Shaping a nanobody against a DUF2577 protein

The surface covered by this nanobody consisted of strands bearing hydrophobic and charged side chains, together with a neighbouring loop. It belonged to a DUF2577 domain-containing protein from Enterococcaceae. All structures and changes in binding described here were computed, not measured.

Target sequence: MAGEHLARIIKDSKPKENHLSDMVYGVVTSTSPLTIRVDNRFSITRRHLILSQMVRPLSVTISVTIDGKTGTGSAPVFRSLQSGDRVRMLRISKGQKYYVLDRS

Starting nanobody: EVQLVESGGGLVQPGRSLTLSCAASGFPVSTALMTWYRQAPGKQRELVAFIHLTTTLYADSVKGRFTISRDNAKNSIYLQMNSLRPEDTALYYCAALVPLGPFSSSSRDYWGQGTQVTVSS

This is the structural model for those sequences.
Amino acid sequence: MAGEHLARIIKDSKPKENHLSDMVYGVVTSTSPLTIRVDNRFSITRRHLILSQMVRPLSVTISVTIDGKTGTGSAPVFRSLQSGDRVRMLRISKGQKYYVLDRS
Amino acid sequence: EVQLVESGGGLVQPGRSLTLSCAASGFPVSTALMTWYRQAPGKQRELVAFIHLTTTLYADSVKGRFTISRDNAKNSIYLQMNSLRPEDTALYYCAALVPLGPFSSSSRDYWGQGTQVTVSS
Repeated sequence: MAGEHLARIIKDSKPKENHLSDMVYGVVTSTSPLTIRVDNRFSITRRHLILSQMVRPLSVTISVTIDGKTGTGSAPVFRSLQSGDRVRMLRISKGQKYYVLDRS
Repeated sequence: EVQLVESGGGLVQPGRSLTLSCAASGFPVSTALMTWYRQAPGKQRELVAFIHLTTTLYADSVKGRFTISRDNAKNSIYLQMNSLRPEDTALYYCAALVPLGPFSSSSRDYWGQGTQVTVSS
């Protein structure tokens, strides 16, 4: 575990000695275009981000058939990212890409 | 109890192939971020590859030579390593980030003990 500034950054939690060494946190600062600030040091734009399904909008379709007639509806499961969202990311290839895993 | 058990390491000549296995117990691999890391002597541990849901990703140093895969029925992941080079010599770790529940943002890290790969003529 290298490169952390423990005295200033860790106020409510501690990094675990056995956690994935490339896990980093970010905050969404814009959604048009999608921009994430990493560790208060730099920002990453959509071109370098890979989004997991957990942070992409997903809705499911519900169908009900009664007496041969079908009614359909939609129920949201995941919402899109919004400014201010905190995310966990996995840094890939020394920062060439970041996989946005989930919201914290 | 969660366990990750690596196997398949060994001594091989440059240019040869080797398949690593990681058998998981205590959680389904299909729901976790499953990762291979490696650490060479005197070097920092580095990400090699991961598989999560439908996504696979590789470090640039192994792209095109290594393939990660998942077998949900055997609850295992694999790393197929082709065209091995001396610089691939390292202790290879299987690691998992396991969610604490469905759609939970809380998760826990687990690591295997590692399997040694040595590429030498």

Numbering runs sequentially along each chain and follows no antibody scheme. At the start, binder Leu33, Leu47, Phe50, His52, Thr55 and Leu57 covered a strand patch formed by target Ile50, Leu90, Ile92, Tyr99 and Leu101. The binder's framework residues Tyr37 and Trp111 met Leu20 in the target loop, while CDR3 reached target His19 and Arg88. Each trial modified the current lead, the best design so far, and was judged against it.

Trial 1 changed Thr35 to Val and Asp109 to Ser, a pair predicted to be helpful. Position 35 in CDR1 only grazed target Leu20 with either residue. In CDR3, Asp109 had rested against target His19, whereas serine also hydrogen-bonded to its backbone and reached Asn18. Binder Tyr37 moved its hydrogen bond from target Asp22 to the backbone of Ser21. A closer fit to the loop may explain the gain, though neither swap was isolated. Both were kept.

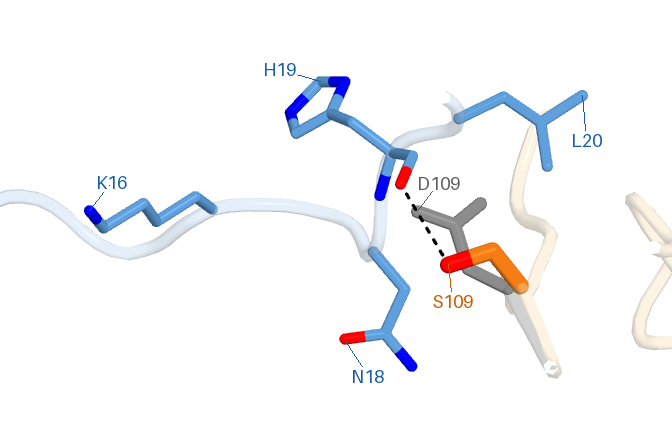
Asp109 to Ser beside target Asn18, His19 and Leu20, with the old side chain gray, the new one orange and target residues blue. Throughout, dashed lines are the polar contacts of just the one model drawn; a bond that most other predictions lack is treated as absent in the text.

In trial 2, His52 to Phe with Leu97 to Val was predicted to be very harmful. His52 in CDR2 had touched target Tyr99 and Leu101 and hydrogen-bonded to the tyrosine, while Leu97 in CDR3 had met target Leu20. The variant could not be placed reliably. Phenylalanine lacks the ring nitrogens needed for that bond and valine has less reach than leucine, so either could have contributed.

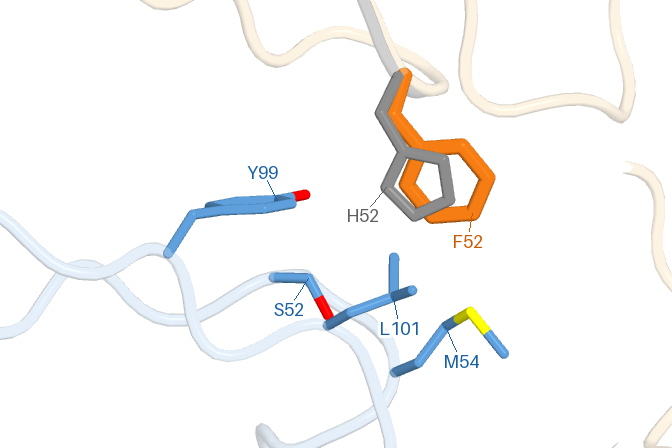
His52 to Phe, overlaid on the earlier pose, near target Met54, Tyr99 and Leu101.

Trial 3 combined Leu33 to Val with Leu97 to Asn and was predicted to be harmful. In CDR1, the shorter Val33 retained target Leu101 but lost Leu20. Asn97 still met target Leu20, adding Met23 and a hydrogen bond to Arg88. These additions apparently could not make up for two hydrophobic leucines.

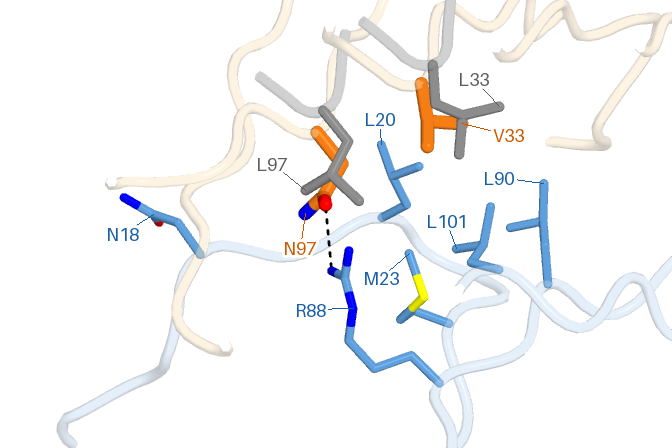
Leu33 to Val and Leu97 to Asn among target Leu20, Met23, Arg88 and Leu101.

Leu57 to Glu, alone in trial 4, was predicted to be helpful. This CDR2 position stayed against target Ile50 and Ile92 but left Tyr99, and binder Leu33 gained target Leu90. Glutamate may have packed through its carbon stem while exposing its charge to water, although the contacts did not clearly explain the gain. The swap joined the current lead.

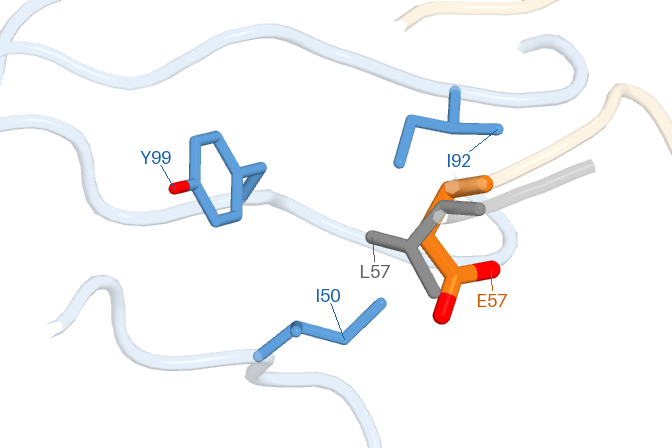
Leu57 to Glu with target Ile50, Ile92 and Tyr99.

For trial 5, Leu53 to Asn and Ala95 to Trp, the predicted effect was harmful. Position 53 in CDR2 lost its light contact with target Gln53 and Met54. In CDR3, Ala95 had grazed target Leu20, and tryptophan pressed against both Leu20 and Met23. The binder shifted, perhaps to accommodate the large ring, and its Leu33 lost target Leu101.

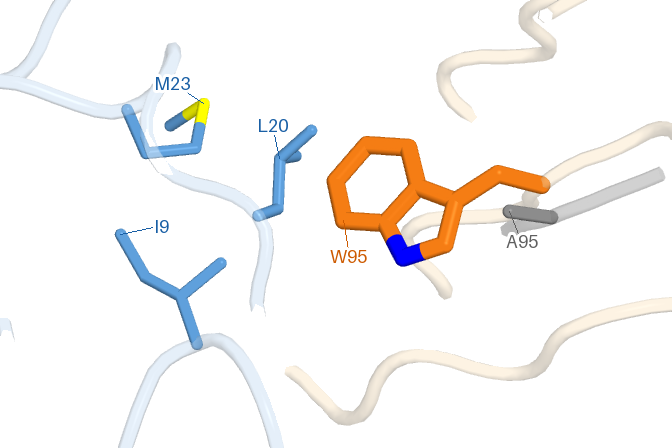
Ala95 to Trp near target Ile9, Leu20 and Met23.

Trial 6 introduced Phe50 to Leu and His52 to Tyr, together predicted to be severely harmful. Phe50 in CDR2 had spanned target Leu90, Ile92 and Tyr99, next to the hydrogen bond made by binder His52. No dependable binding arrangement emerged. Removing one ring and enlarging the other probably spoiled the fit to the strands.

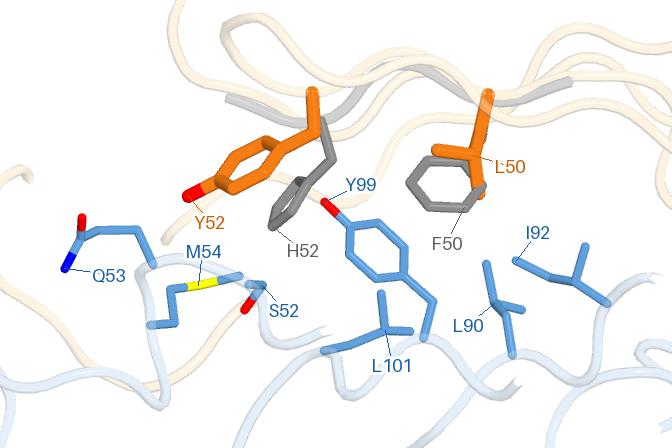
Phe50 to Leu and His52 to Tyr with target Leu90, Ile92, Tyr99 and Leu101.

Phe103 to Gln, in trial 7, was predicted to be harmless but of no benefit. Neither side chain at this CDR3 position held a steady contact with the target, which likely explains the tolerance. The current lead kept phenylalanine.

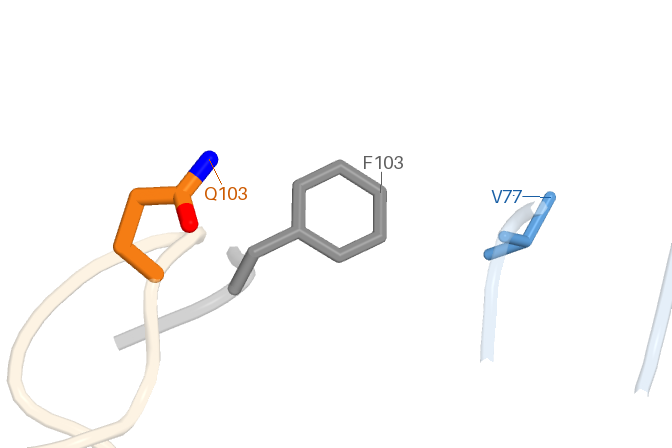
Phe103 to Gln shown with target Val77.

Trial 8 returned Val35 to Thr and changed Glu57 to Gly, which was predicted to be highly harmful. The binder adopted a different pose. Position 35 left target Leu20 and Leu90 for Ile66, and position 57 left target Ile50 and Ile92 to skim Ser74 and Ala75. Since threonine had been compatible with the starting pose, losing the side chain at 57 seemed the likelier cause, though it was not tested alone.

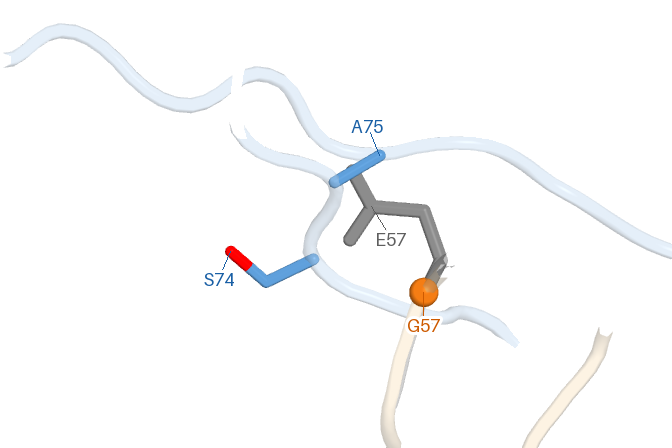
Glu57 to Gly near target Ser74 and Ala75, with the earlier binder overlaid on the variant's pose.

In trial 9, Leu33 to Met and Ala96 to Trp were predicted to be very harmful. Leu33 had sat among target Leu20, Leu90 and Leu101, while Ala96 in CDR3 had just brushed Leu20. The variant had no trustworthy placement. Tryptophan may have needed too much room, or flexible methionine may have fitted the leucine cluster poorly.

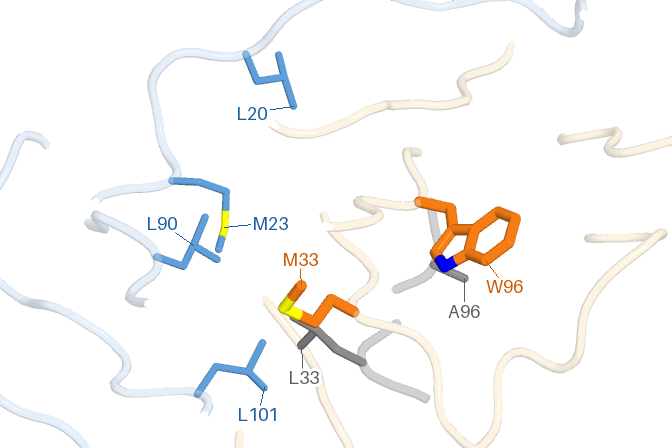
Leu33 to Met and Ala96 to Trp beside target Leu20, Met23, Leu90 and Leu101.

Trial 10 paired Leu33 to Trp with His52 to Leu, and the predicted effect was strongly harmful. Both original residues had touched target Leu101, and without them the complex could not be modelled with confidence. Crowding at 33 and loss of the histidine's hydrogen bond to target Tyr99 were both plausible causes.

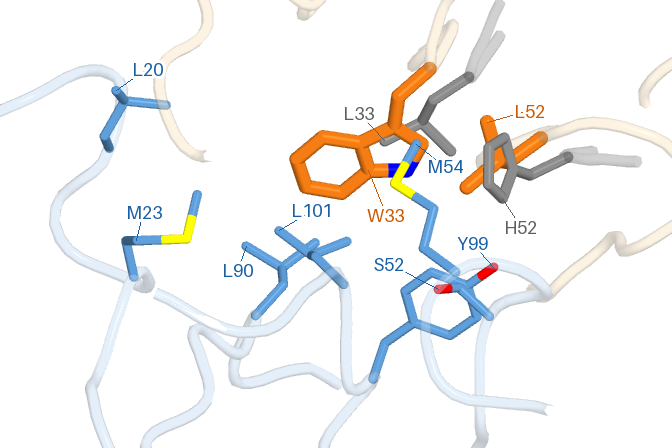
Leu33 to Trp and His52 to Leu with target Leu20, Leu90, Tyr99 and Leu101.

Val35 to Trp and Ser107 to Gln, the swaps of trial 11, were predicted to be severely harmful. Val35 had lightly touched target Leu20 and Leu90, and Ser107 in CDR3 had hydrogen-bonded to target Arg88. No reliable pose resulted. Tryptophan may have overfilled the space by the leucines, but glutamine could also have contributed.

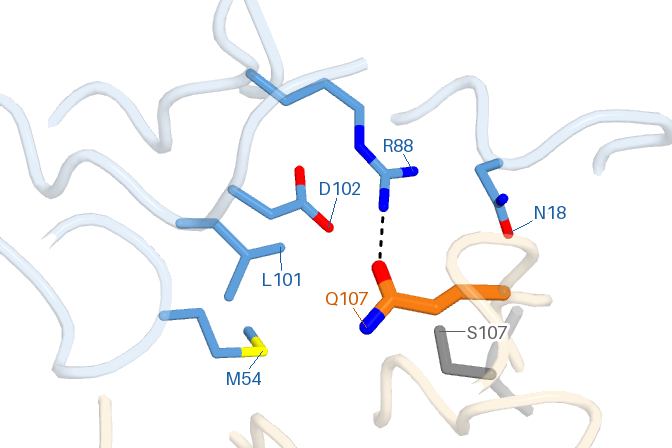
Ser107 to Gln near target Arg88, Leu101 and Asp102.

Trial 12 changed Arg108 to Lys and was predicted to be harmless, with little net change. This CDR3 position lost its salt bridge to target Glu17 and only skimmed Glu17 and Asn18. Elsewhere, binder Arg45 hydrogen-bonded to target Ser21, and binder Phe103 met target Val77 and Phe78. The bridge was presumably minor or compensated for. Arginine stayed.

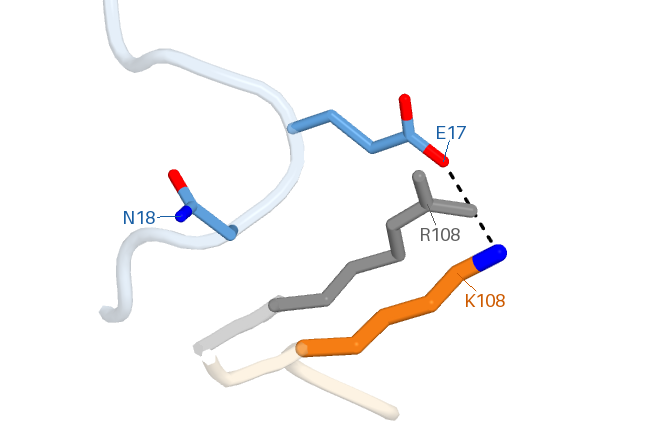
Arg108 to Lys beside target Glu17 and Asn18.

For Val35 to Ile in trial 13, the prediction was neutral. The extra carbon turned light contacts with target Leu20 and Leu90 into fuller packing, while binder Tyr37 switched from target Ser21 back to Asp22. The site seemed to accept modest growth without rewarding it, and valine was retained.

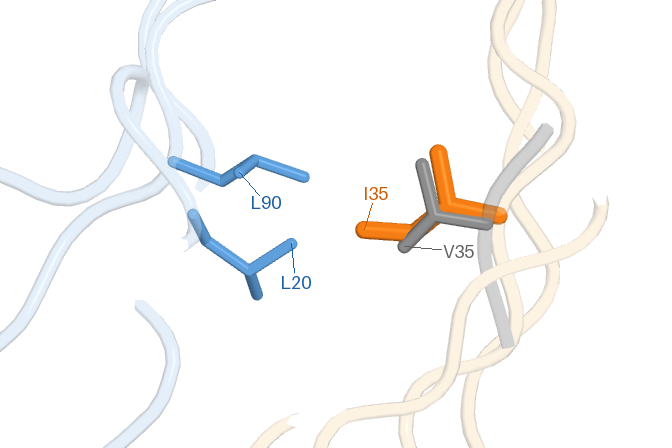
Val35 to Ile with target Leu20 and Leu90.

Trial 14, Glu57 to Asp with Ser105 to Val, was predicted to be harmless without being helpful. The shorter acid kept target Ile50, lost Ile92 and formed a salt bridge with Lys97, possibly an even trade. Position 105 in CDR3 grazed target Arg88 and Arg103 as before. Neither swap was kept.

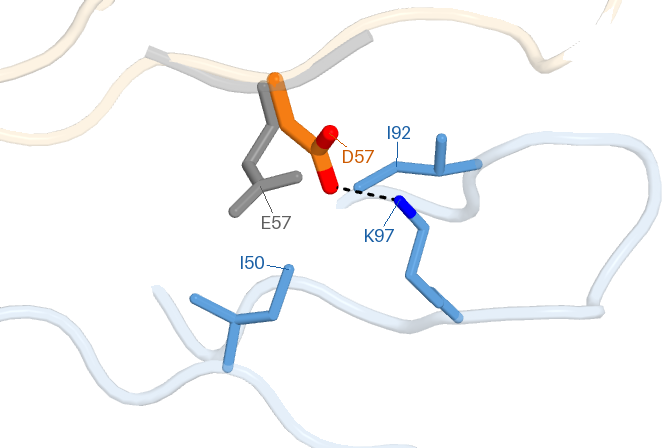
Glu57 to Asp near target Ile50, Ile92 and Lys97.

In trial 15, Arg108 to Tyr was predicted to make little difference. Tyrosine gave up the salt bridge to target Glu17 and only brushed Asn18, while the backbone of binder Ser105 gained a hydrogen bond to target Arg88. The bridge again appeared dispensable, and the current lead stood.

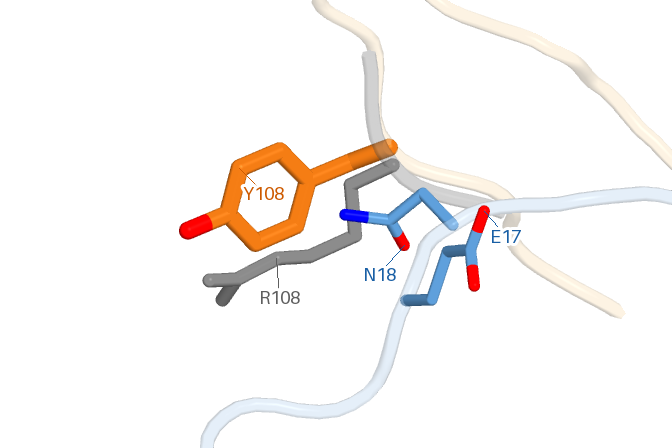
Arg108 to Tyr beside target Glu17 and Asn18.

Trial 16 changed Phe50 to Tyr and Ser109 to Asn, a combination predicted to be very harmful. Tyr50 still covered target Leu90, Ile92 and Tyr99, but position 109 lost target His19 and Leu20 and scarcely reached Asn18. The cost could have come from a hydroxyl on a hydrophobic patch, a looser hold on the loop, or both.

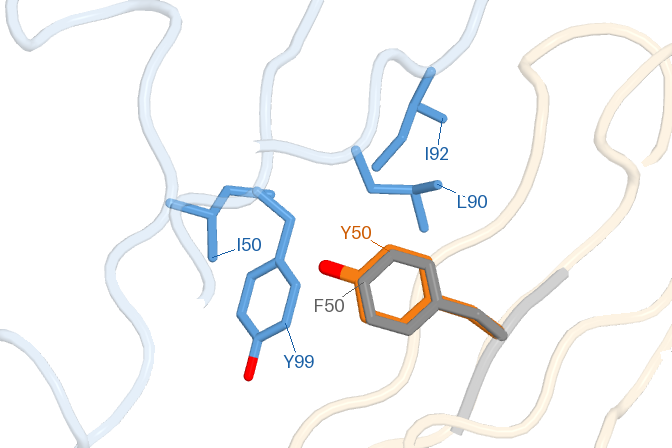
Phe50 to Tyr with target Ile50, Leu90, Ile92 and Tyr99.

Ser105 to Arg and Ser107 to Arg, made together in trial 17, were predicted to be helpful. Where Ser105 had made only glancing contacts, Arg105 lay along target Arg103 and hydrogen-bonded through its backbone to target Arg88. Arg107 exchanged serine's hydrogen bond to target Arg88 for packing against Arg88 and Leu101 and a salt bridge with Asp102. Both new arginines lay near positive charges, but their added contacts apparently outweighed the repulsion. Both entered the current lead.

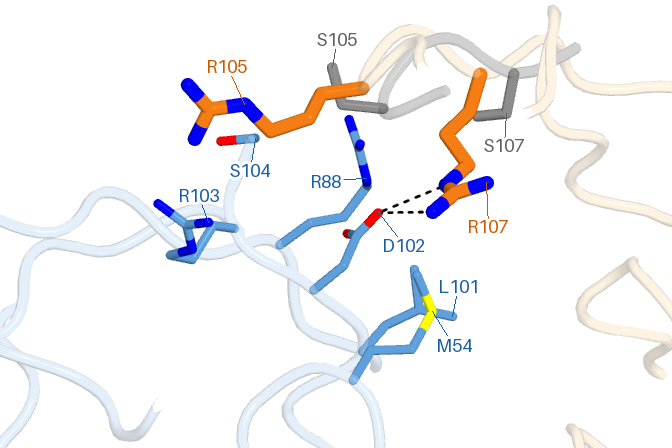
Ser105 to Arg and Ser107 to Arg among target Arg88, Leu101, Asp102 and Arg103.

In trial 18, Phe50 to Tyr with Ser109 to Ile was predicted to be highly harmful. Ser109 had hydrogen-bonded to the backbone of target Asn18 and Leu20, which an isoleucine side chain cannot do, and the variant found no convincing placement. Because Tyr50 again accompanied a larger residue at 109, their effects could not be separated.

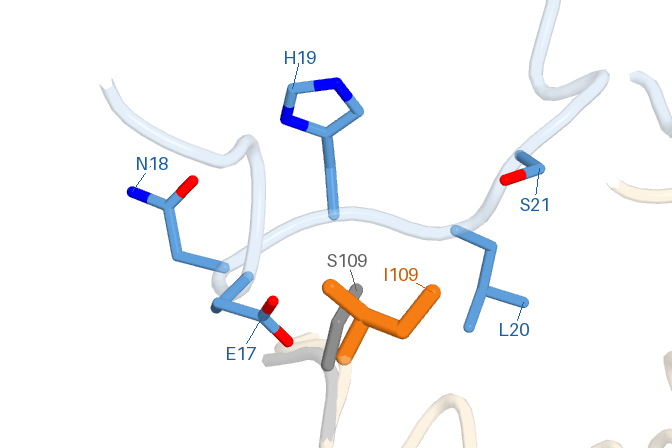
Ser109 to Ile, overlaid on the earlier pose, near target Asn18, His19 and Leu20.

Trial 19 changed Thr55 to Val, which was predicted to be harmless and no improvement. These similarly shaped residues both leaned on target Tyr99 from CDR2, suggesting that the hydroxyl mattered little. Threonine remained.

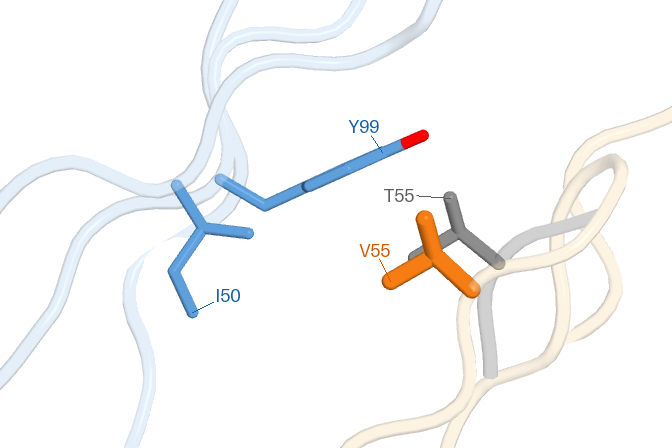
Thr55 to Val beside target Ile50 and Tyr99.

The best design was that of trial 17, predicted to be far better than the start. It carried Thr35 to Val, Leu57 to Glu, Ser105 to Arg, Ser107 to Arg and Asp109 to Ser.

Final nanobody: EVQLVESGGGLVQPGRSLTLSCAASGFPVSTALMVWYRQAPGKQRELVAFIHLTTTEYADSVKGRFTISRDNAKNSIYLQMNSLRPEDTALYYCAALVPLGPFSRSRRSYWGQGTQVTVSS

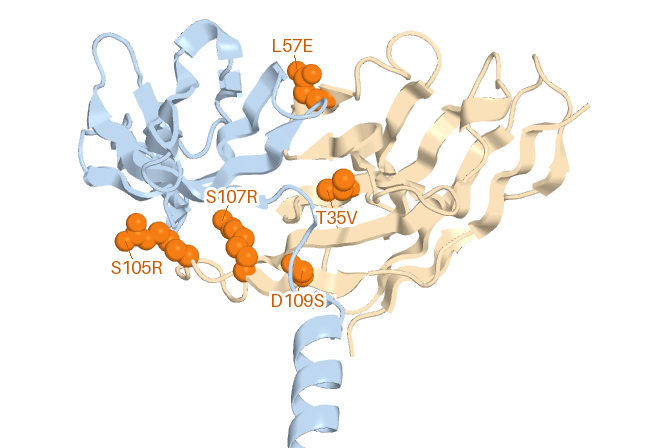
The whole final complex, with the target pale blue, the binder pale orange and side chains that differ from the start as orange spheres.

Overall, the predictions favored a binder that covered the target's hydrophobic strands and also held its loop. Binder Leu33, Leu47 and Phe50 supplied nonpolar packing across target Leu90, Ile92, Tyr99 and Leu101, and binder His52 added a ring able to hydrogen-bond to Tyr99. Glutamate was preferred to leucine at binder position 57. At the loop, the favored design placed its Leu97 and Trp111 against target Leu20, with its Tyr37 and small, polar Ser109 bonding to the target backbone. Long arginines at binder positions 105 and 107, tested as a pair, suited target Arg88, Asp102 and Arg103.

The predictions tolerated the swaps tried at binder positions 55, 103 and 108, and either valine or isoleucine at 35. They disfavored variants that replaced Leu33, Phe50, His52 or Leu97, put tryptophan at 35, 95 or 96, enlarged Ser109, or left glycine at 57. Each of those warnings came from paired swaps, so each marked a change to avoid without establishing its individual cost.